Interviewer: What is the target?

Designer: A bacterial protein containing a DUF523 domain. The site is a mostly helical, lysine-rich surface with an adjoining loop.

Interviewer: The binder is a nanobody, numbered sequentially rather than by an antibody scheme.

The target sequence is: MMVLISACLLGIRCRYDNKILKLEPSQKKIINNLIKHEVLIPVCPEQLGGLPTPRSPAKIIKNKVMNEQGIDVTQNFKNGAVQIVKLAKIFKIKTVYLKNSSPSCGKSGITTKNLRKLPVKIYHI

The starting binder is: QVQLQESGGGLVQAGGSLRLSCAASGSVSGVLFMTWYRQAPGKQREWVATMDLDGDIYYASSVEGRFTLSRDNAKNTVYLQMNSLKPEDTAVYYCNLDLLDGDYWGQGTQVTVSS

Predicted structure:
């Protein structure tokens, strides 16, 4: 099956700080099993929304996404989330694995919010 | 600058039908998603149906085949046709309009399905 996954979980340098994510043992077990049994489509919603790597870290504040330089990056985050939805449509994705604790991919993240508008199963790891 | 008004809720017998409307007023541009949610007392809000910017429509499995989402662009109105209603469909139904520059919600309309 084809599965979308946050690219940083696969060691792709797409994090705001340009560092490779250090995985916990439970995350490694899940990801190794996915690699063995699924076709993984790696995505970074913030890059798809036009944000560079590295970039200023951002937080969701009420209904906006603001970075530490005080710049409103809400539209970048929303555009990226729309691109993830488009990929899910193209590849008929039923399952998505997202990095937890992120303003785009976390449980309250902009990408998660958009994916919850579709019939897909979301796992935060 | 966008205001949403839901209407069409009410009391109906199981097996009956209702048509909900969500009328948008104000500066409506850059629509990404048009979505209906529902929330029963004491439960978390539940996704019902979505129309995306390409016009593709998705339904929750609990309503697929019974509910139909449609849009009238000339009236800036989204409709949810609800057929074969069940008591478990009882909830406040909320319309959500997600624009590139904002996220807007209506105040909700009550749907009550008696057995």
């Amino acid at each position: 099956m084809m599965v979308l996954i946050s690219a940083c979980l696969l060691g792709i340098r797409c994090r705001y700080d340009n560092k490779i994510l250090k995985l916990e043992p439970s995350q490694k077990k899940i990801i190794n099993n996915l690699i063995k049994h699924e076709v993984l489509i790696p995505v970074c919603p913030e890059q798809l929304g036009g944000l560079p790597t590295p970039r200023s870290p951002a937080k969701i504040i009420k209904n906006k996404v603001m970075n530490e330089q005080g710049i409103d990056v809400t539209q970048n985050f929303k555009n990226g989330a729309v691109q993830i939805v488009k990929l899910a449509k193209i590849f008929k994705i039923k399952t998505v694995y997202l990095k937890n604790s992120s303003p785009s991919c976390g449980k309250s993240g902009i990408t998660t919010k958009n994916l919850r508008k579709l019939p897909v199963k979301i796992y935060h790891i | 600058q966008v205001q949403l008004q839901e209407s069409g809720g009410g009391l109906v017998q199981a097996g009956g039908s209702l048509r909900l409307s969500c009328a948008a007023s104000g500066s409506v541009s850059g629509v990404l998603f048009m979505t209906w949610y529902r929330q029963a007392p004491g439960k978390q809000r539940e996704w019902v149906a979505t129309m995306d910017l390409d016009g593709d429509i998705y339904y929750a499995s609990s309503v697929e085949g019974r509910f139909t989402l449609s849009r009238d662009n000339a009236k800036n109105t989204v409709y949810l046709q609800m057929n074969s209603l069940k008591p478990e469909d009882t909830a406040v139904y909320y319309c959500n309009l997600d624009l590139l520059d904002g996220d807007y919600w209506g105040q909700g309309t009550q749907v009550t399905v008696s057995s």

How do they meet?

Designer: The binder's CDR1 lies against target V82 and V85, CDR2 faces K89, and CDR3 reaches Q75, K78 and K113. Framework W47 rests on target K117, L118 and P119. All structures and outcomes here are model predictions, untested by experiment.

Interviewer: Are L100A, G102L and D103P together expected to increase affinity?

Designer: No, a large decrease is expected. These CDR3 residues originally pack against target Q75, hydrogen-bond to K78 through the backbone and form a salt bridge with K113, respectively. The mutant has no reliable predicted placement, so the swaps can't be judged separately.

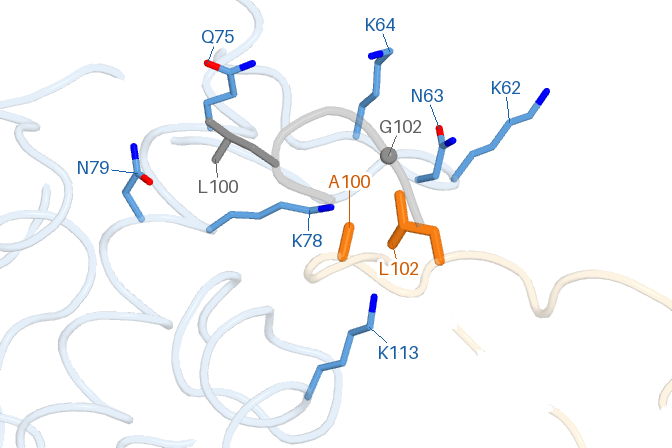
L100A and G102L overlaid on the starting pose near target Q75, K78 and K113, with old side chains gray, new ones orange and target residues blue. These views use one predicted model apiece and draw its polar contacts as dashes; the text follows the consensus of the predictions, so the two can differ.

Interviewer: Does the L32A, D52V, L100Y mutant lose predicted affinity?

Designer: Yes, heavily. Binder L32 normally leans on target K78 and V82, D52 pairs with K89, and L100 meets Q75. Less packing and a missing charge could both hurt, but the mutant's position is too uncertain to tell.

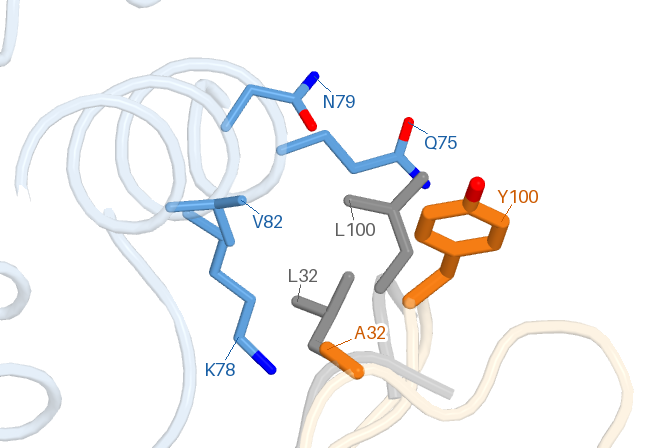
L100Y and L32A overlaid on the starting pose near target Q75, K78 and V82.

Interviewer: With T50Y and D98Y, would the modelled complex be more or less stable?

Designer: Less stable, with no trustworthy pose. Binder T50 hydrogen-bonds to the backbone of target K117, while D98 forms salt bridges with K78 and K117. Tyrosines may crowd this spot, and they cannot replace the negative charge.

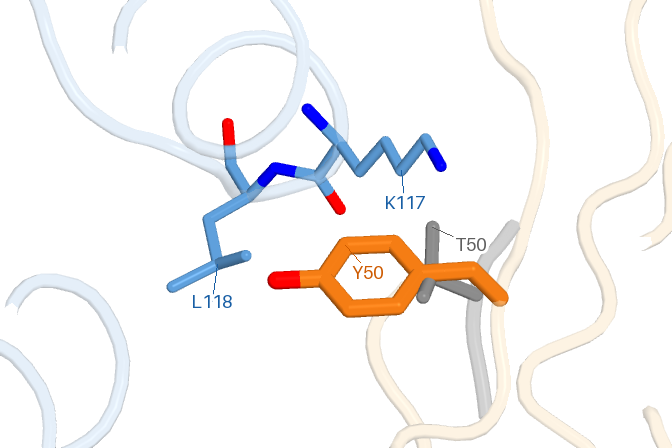
T50Y overlaid on the starting pose beside target K117 and L118.

Interviewer: Would L53F, in CDR2, be predicted to bind weaker or stronger?

Designer: Much stronger, most likely. Leucine packs only on target V82, whereas phenylalanine also reaches V85 and K86. The broad ring probably covers more of the helix's nonpolar surface, including the lysine's hydrocarbon stem. Although binder Y58 loses its packing on K89, this becomes the working design.

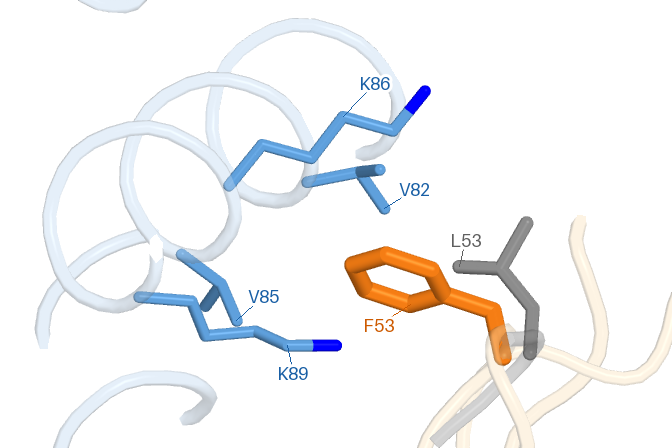
L53F beside target V82, V85, K86 and K89.

Interviewer: Is predicted binding preserved, improved or reduced following F53E?

Designer: Reduced. The glutamate forms a salt bridge with target K86, as does binder D54 now, but the ring's packing disappears. Covering the valines seems worth more than adding exposed charge pairs, which compete with water. F53 stays.

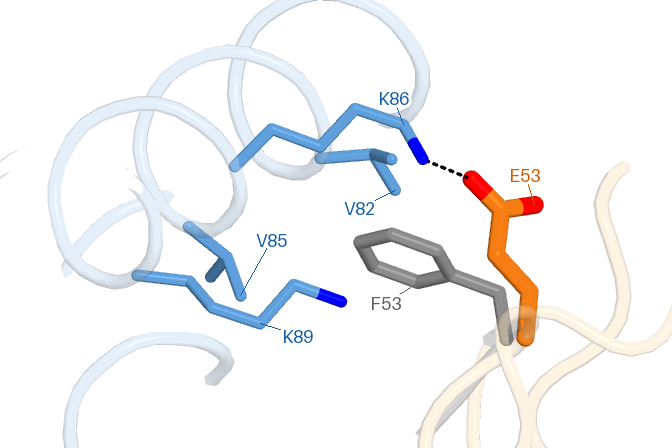
F53E beside target V82, V85, K86 and K89.

Interviewer: Should we expect higher affinity from F33M, D98E and L100N?

Designer: No, far lower. In the working design, F33 sits against target V85, N114 and K117, D98 bridges K78 and K117, and L100 rests on Q75. Glutamate keeps the charge, yet the combination finds no convincing pose, leaving the cause unresolved.

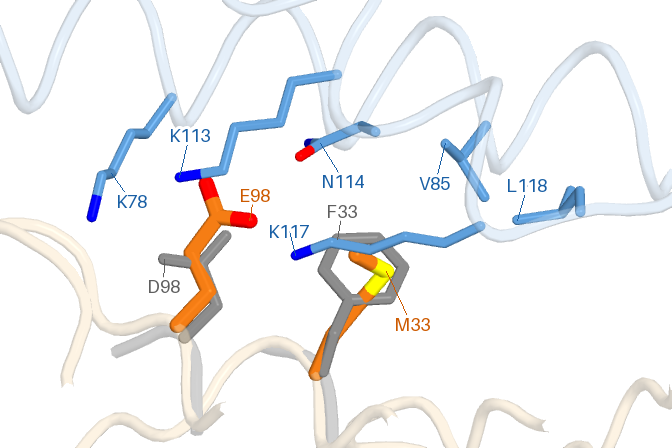
F33M and D98E overlaid on the working design's pose near target K78, V85, N114 and K117.

Interviewer: Does the Y58W, L99S mutant lose affinity in the model?

Designer: No, it gains affinity. In CDR2, tryptophan keeps tyrosine's packing on target L118 and P119 and extends to K89. Serine retains leucine's hydrogen bond to K78, which uses the binder's backbone. The larger ring is a plausible explanation, though the swaps arrive together. Both join the working design.

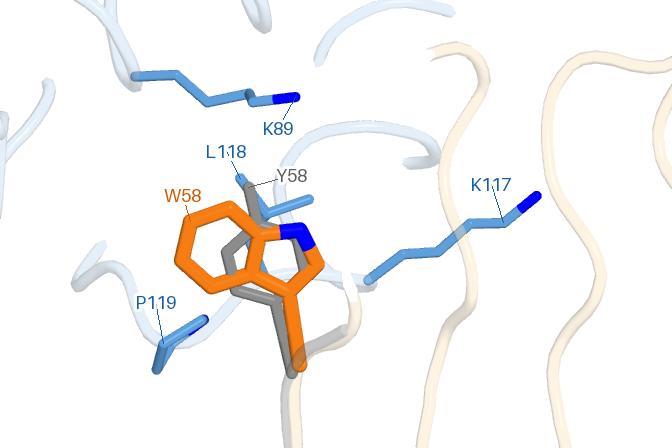
Y58W beside target K89, L118 and P119.

Interviewer: Would L32K, F33Y and D54E make the predicted complex more or less stable?

Designer: Far less stable. Binder L32 and F33 ordinarily cover target V82 and V85, and D54 pairs with K89. A new lysine near target K78 might be repelled, and tyrosine's hydroxyl might fit poorly, but without a dependable pose these remain guesses.

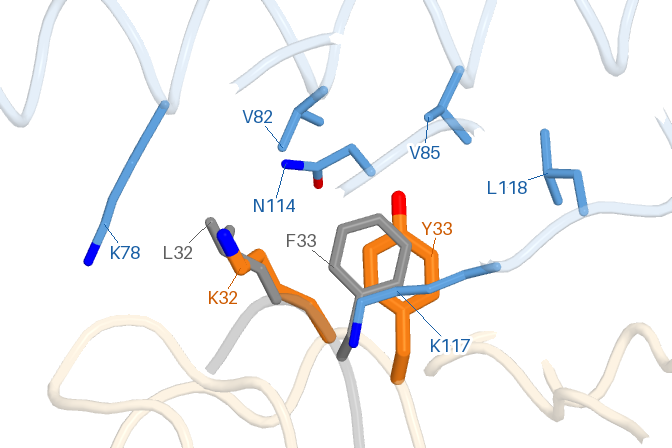
F33Y and L32K near target K78, V82, V85 and K117.

Interviewer: Is the F53N, W58N, L100I mutant expected to bind weaker than the working design, or stronger?

Designer: Much weaker. N53 has no lasting hold on the target helix, and N58 keeps only P119, while I100 still packs on Q75. Binder W47 also leaves L118 and P119, and T50 loses its hydrogen bond to K117. Replacing both rings with small polar groups probably loosens this whole side.

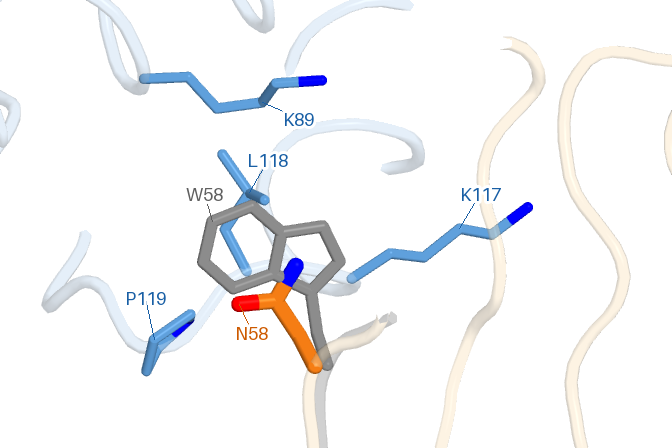
W58N beside target K89, L118 and P119.

Interviewer: Does S29D preserve, improve or reduce predicted binding?

Designer: It preserves it. Neither serine nor aspartate at this CDR1 position steadily touches the target, so the added charge apparently has no partner. The working design keeps S29.

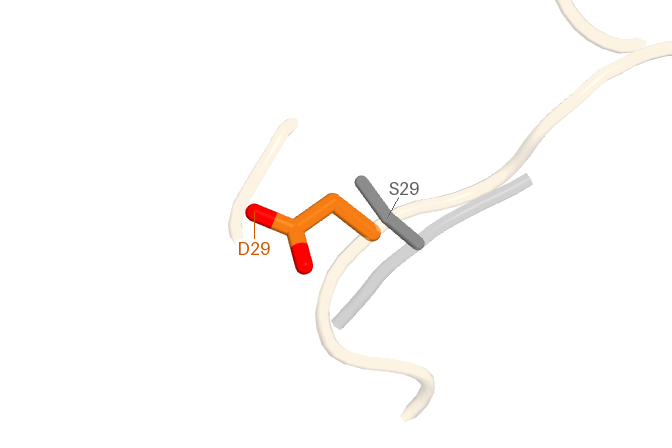
S29D, with no target residue near enough to be drawn.

Interviewer: Are T50R, S99V and D103P expected to raise affinity?

Designer: No, a steep fall is expected. R50 keeps threonine's contacts with target K117, but binder W47 loses its packing on K117, L118 and P119. V99 gives up the hydrogen bond to K78, and P103 the salt bridge with K113, though L100 gains packing on K78. A long, positive arginine may disturb its neighbours, but the swaps aren't separable.

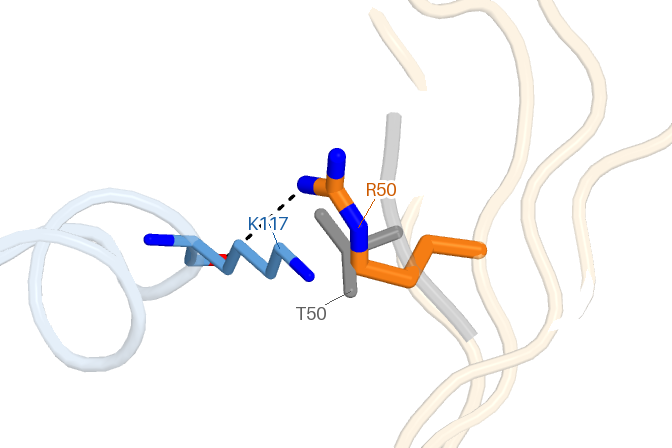
T50R beside target K117.

Interviewer: Does T35N cost predicted affinity?

Designer: Yes, a great deal. Both threonine and asparagine only graze target K117, yet binder F33 loses its packing on K117, and W47 on L118 and P119. T35 may therefore support the side chains that do the binding.

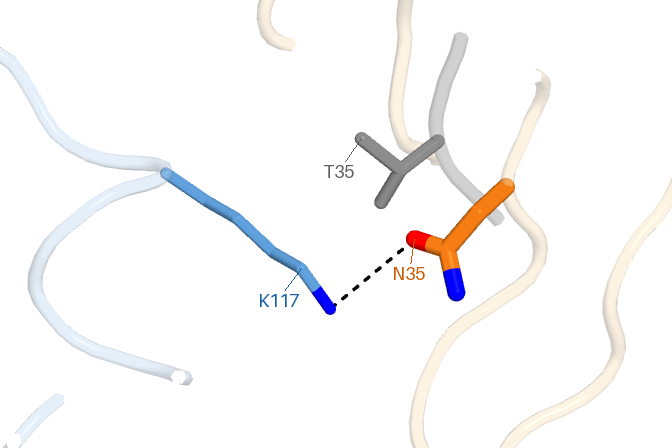
T35N beside target K117.

Interviewer: With G30N, Y59F and D101N, is the modelled complex more or less stable?

Designer: More stable. Binder position 30 still makes no steady contact, F59 now brushes target P119, and N101 skims Q75 as aspartate does. These contacts don't explain the gain. All three swaps enter the working design.

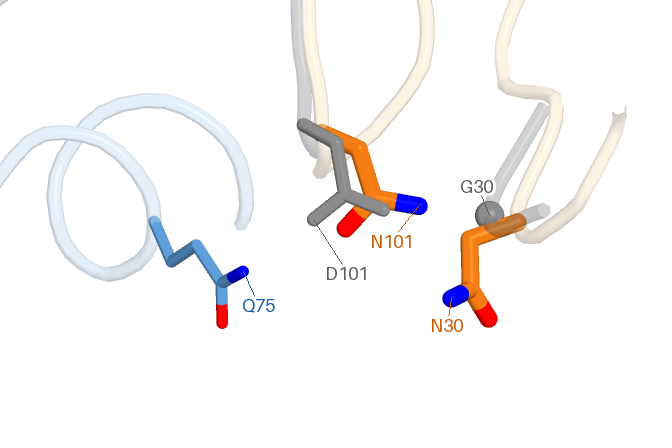
D101N and G30N, with target Q75 drawn.

Interviewer: Would L32V be predicted to bind weaker or stronger?

Designer: Weaker, most likely. Valine keeps target V82 but no longer packs on K78, and binder L100 loses Q75. A new hydrogen bond from binder N96 to K117 evidently doesn't compensate. Leucine's extra reach seems useful, so it stays.

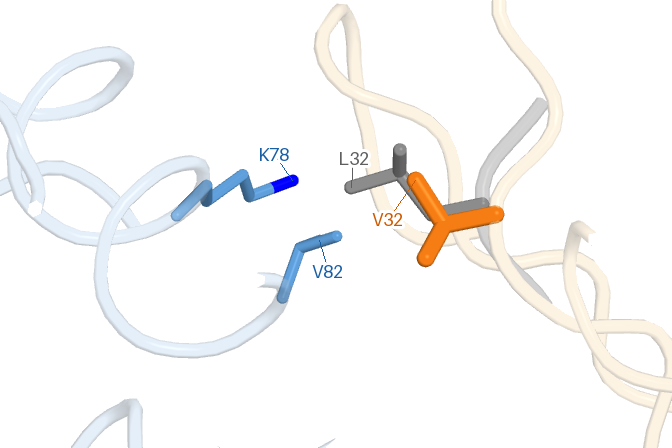
L32V beside target K78 and V82.

Interviewer: Is predicted binding preserved, improved or reduced following W58N, F59Y and N101D?

Designer: Reduced. N58 only skims the target loop that tryptophan covers, and Y59 loses the light touch on P119. D101 gains a hydrogen bond to Q75, but binder F33 leaves V85, and W47 leaves L118 and P119. The missing tryptophan is a suspect, although two earlier swaps are also reversed.

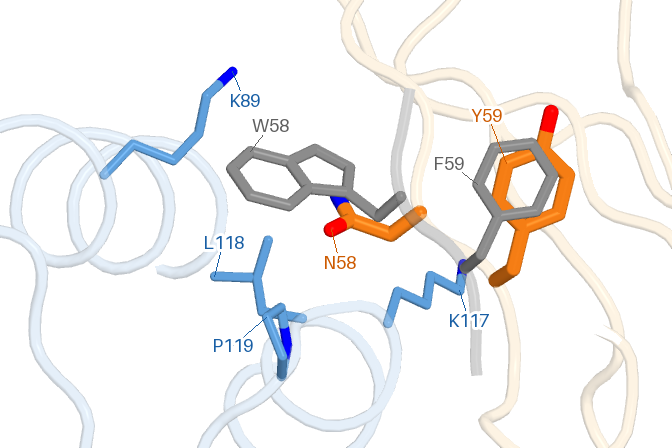
W58N and F59Y near target K89, L118 and P119.

Interviewer: Is an affinity increase expected from L100M, G102N and D103F?

Designer: No, a decrease. M100 extends its packing from target Q75 to N79, N102 keeps the backbone bond to K78, and binder N101 gains a hydrogen bond to Q75. However, F103 trades the K113 salt bridge for glancing contact with N63 and K117, which may outweigh those additions.

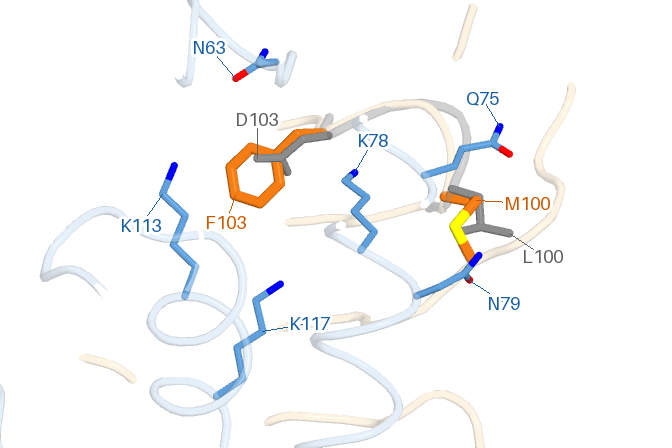
L100M and D103F near target Q75, N79, K113 and K117.

Interviewer: Does the D98L, S99V, D103N mutant lose predicted affinity?

Designer: Yes, sharply. It removes the aspartates that pair with target K78, K113 and K117, and alters a residue whose backbone bonds to K78. Lost charge pairing is a reasonable inference, but no clear pose emerges to check it.

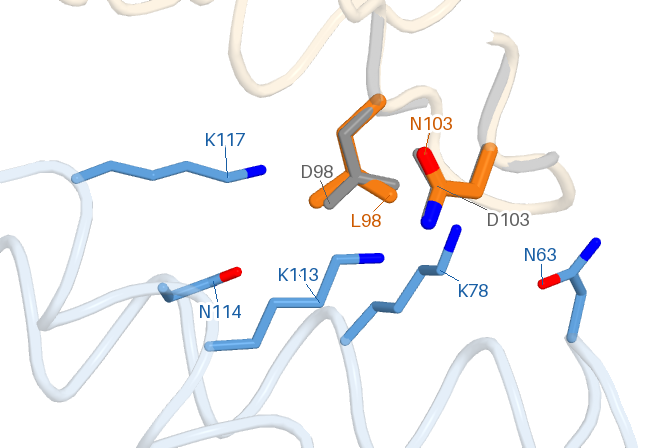
D98L and D103N overlaid on the working design's pose near target K78, K113 and K117.

Interviewer: Would W58A leave the predicted complex more or less stable?

Designer: Far less stable. Tryptophan spans target K89, L118 and P119, while alanine hardly reaches P119. Binder D56 also loses packing on K89, though D98 gains a salt bridge with K113. This single swap shows how much the prediction depends on W58, probably through its broad surface.

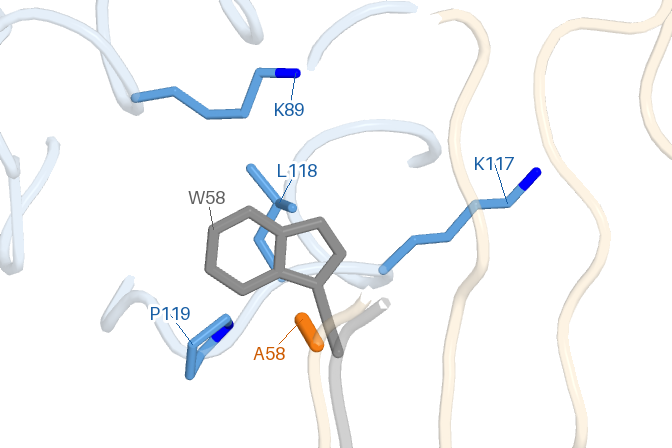
W58A beside target K89, L118 and P119.

Interviewer: Which design comes out best overall?

Designer: The working design with G30N, L53F, Y58W, Y59F, L99S and D101N. Its interface is modelled with confidence, and its predicted binding is far better than the starting binder's.

Its sequence is: QVQLQESGGGLVQAGGSLRLSCAASGSVSNVLFMTWYRQAPGKQREWVATMDFDGDIWFASSVEGRFTLSRDNAKNTVYLQMNSLKPEDTAVYYCNLDSLNGDYWGQGTQVTVSS

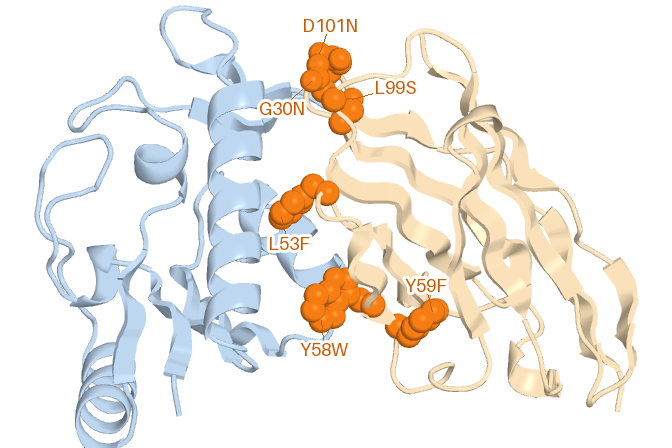
The final complex, with the target pale blue, the binder pale orange and side chains that differ from the start as orange spheres.

Interviewer: What does this target want from a binder?

Designer: The predictions favor large aromatic side chains in CDR2: F53 over target V82, V85 and K86, and W58 across K89, L118 and P119. Binder L32, F33 and W47 complete that nonpolar cover, with T35 apparently supporting it and T50 bonding to the backbone of K117.

They also favor keeping acids opposite the target's lysines: binder D52, D54 and D56 at K89, D98 at K78 and K117, and D103 at K113. That evidence is less direct, since these acids change only in combinations, and D56 never does. Binder positions 99 and 102 hold K78 through their backbones, while L100 rests on Q75.

The modelled results argue against shrinking positions 32 or 58, putting asparagine at 35, stripping acids from positions 98 and 103, or trading the ring at 53 for a salt bridge.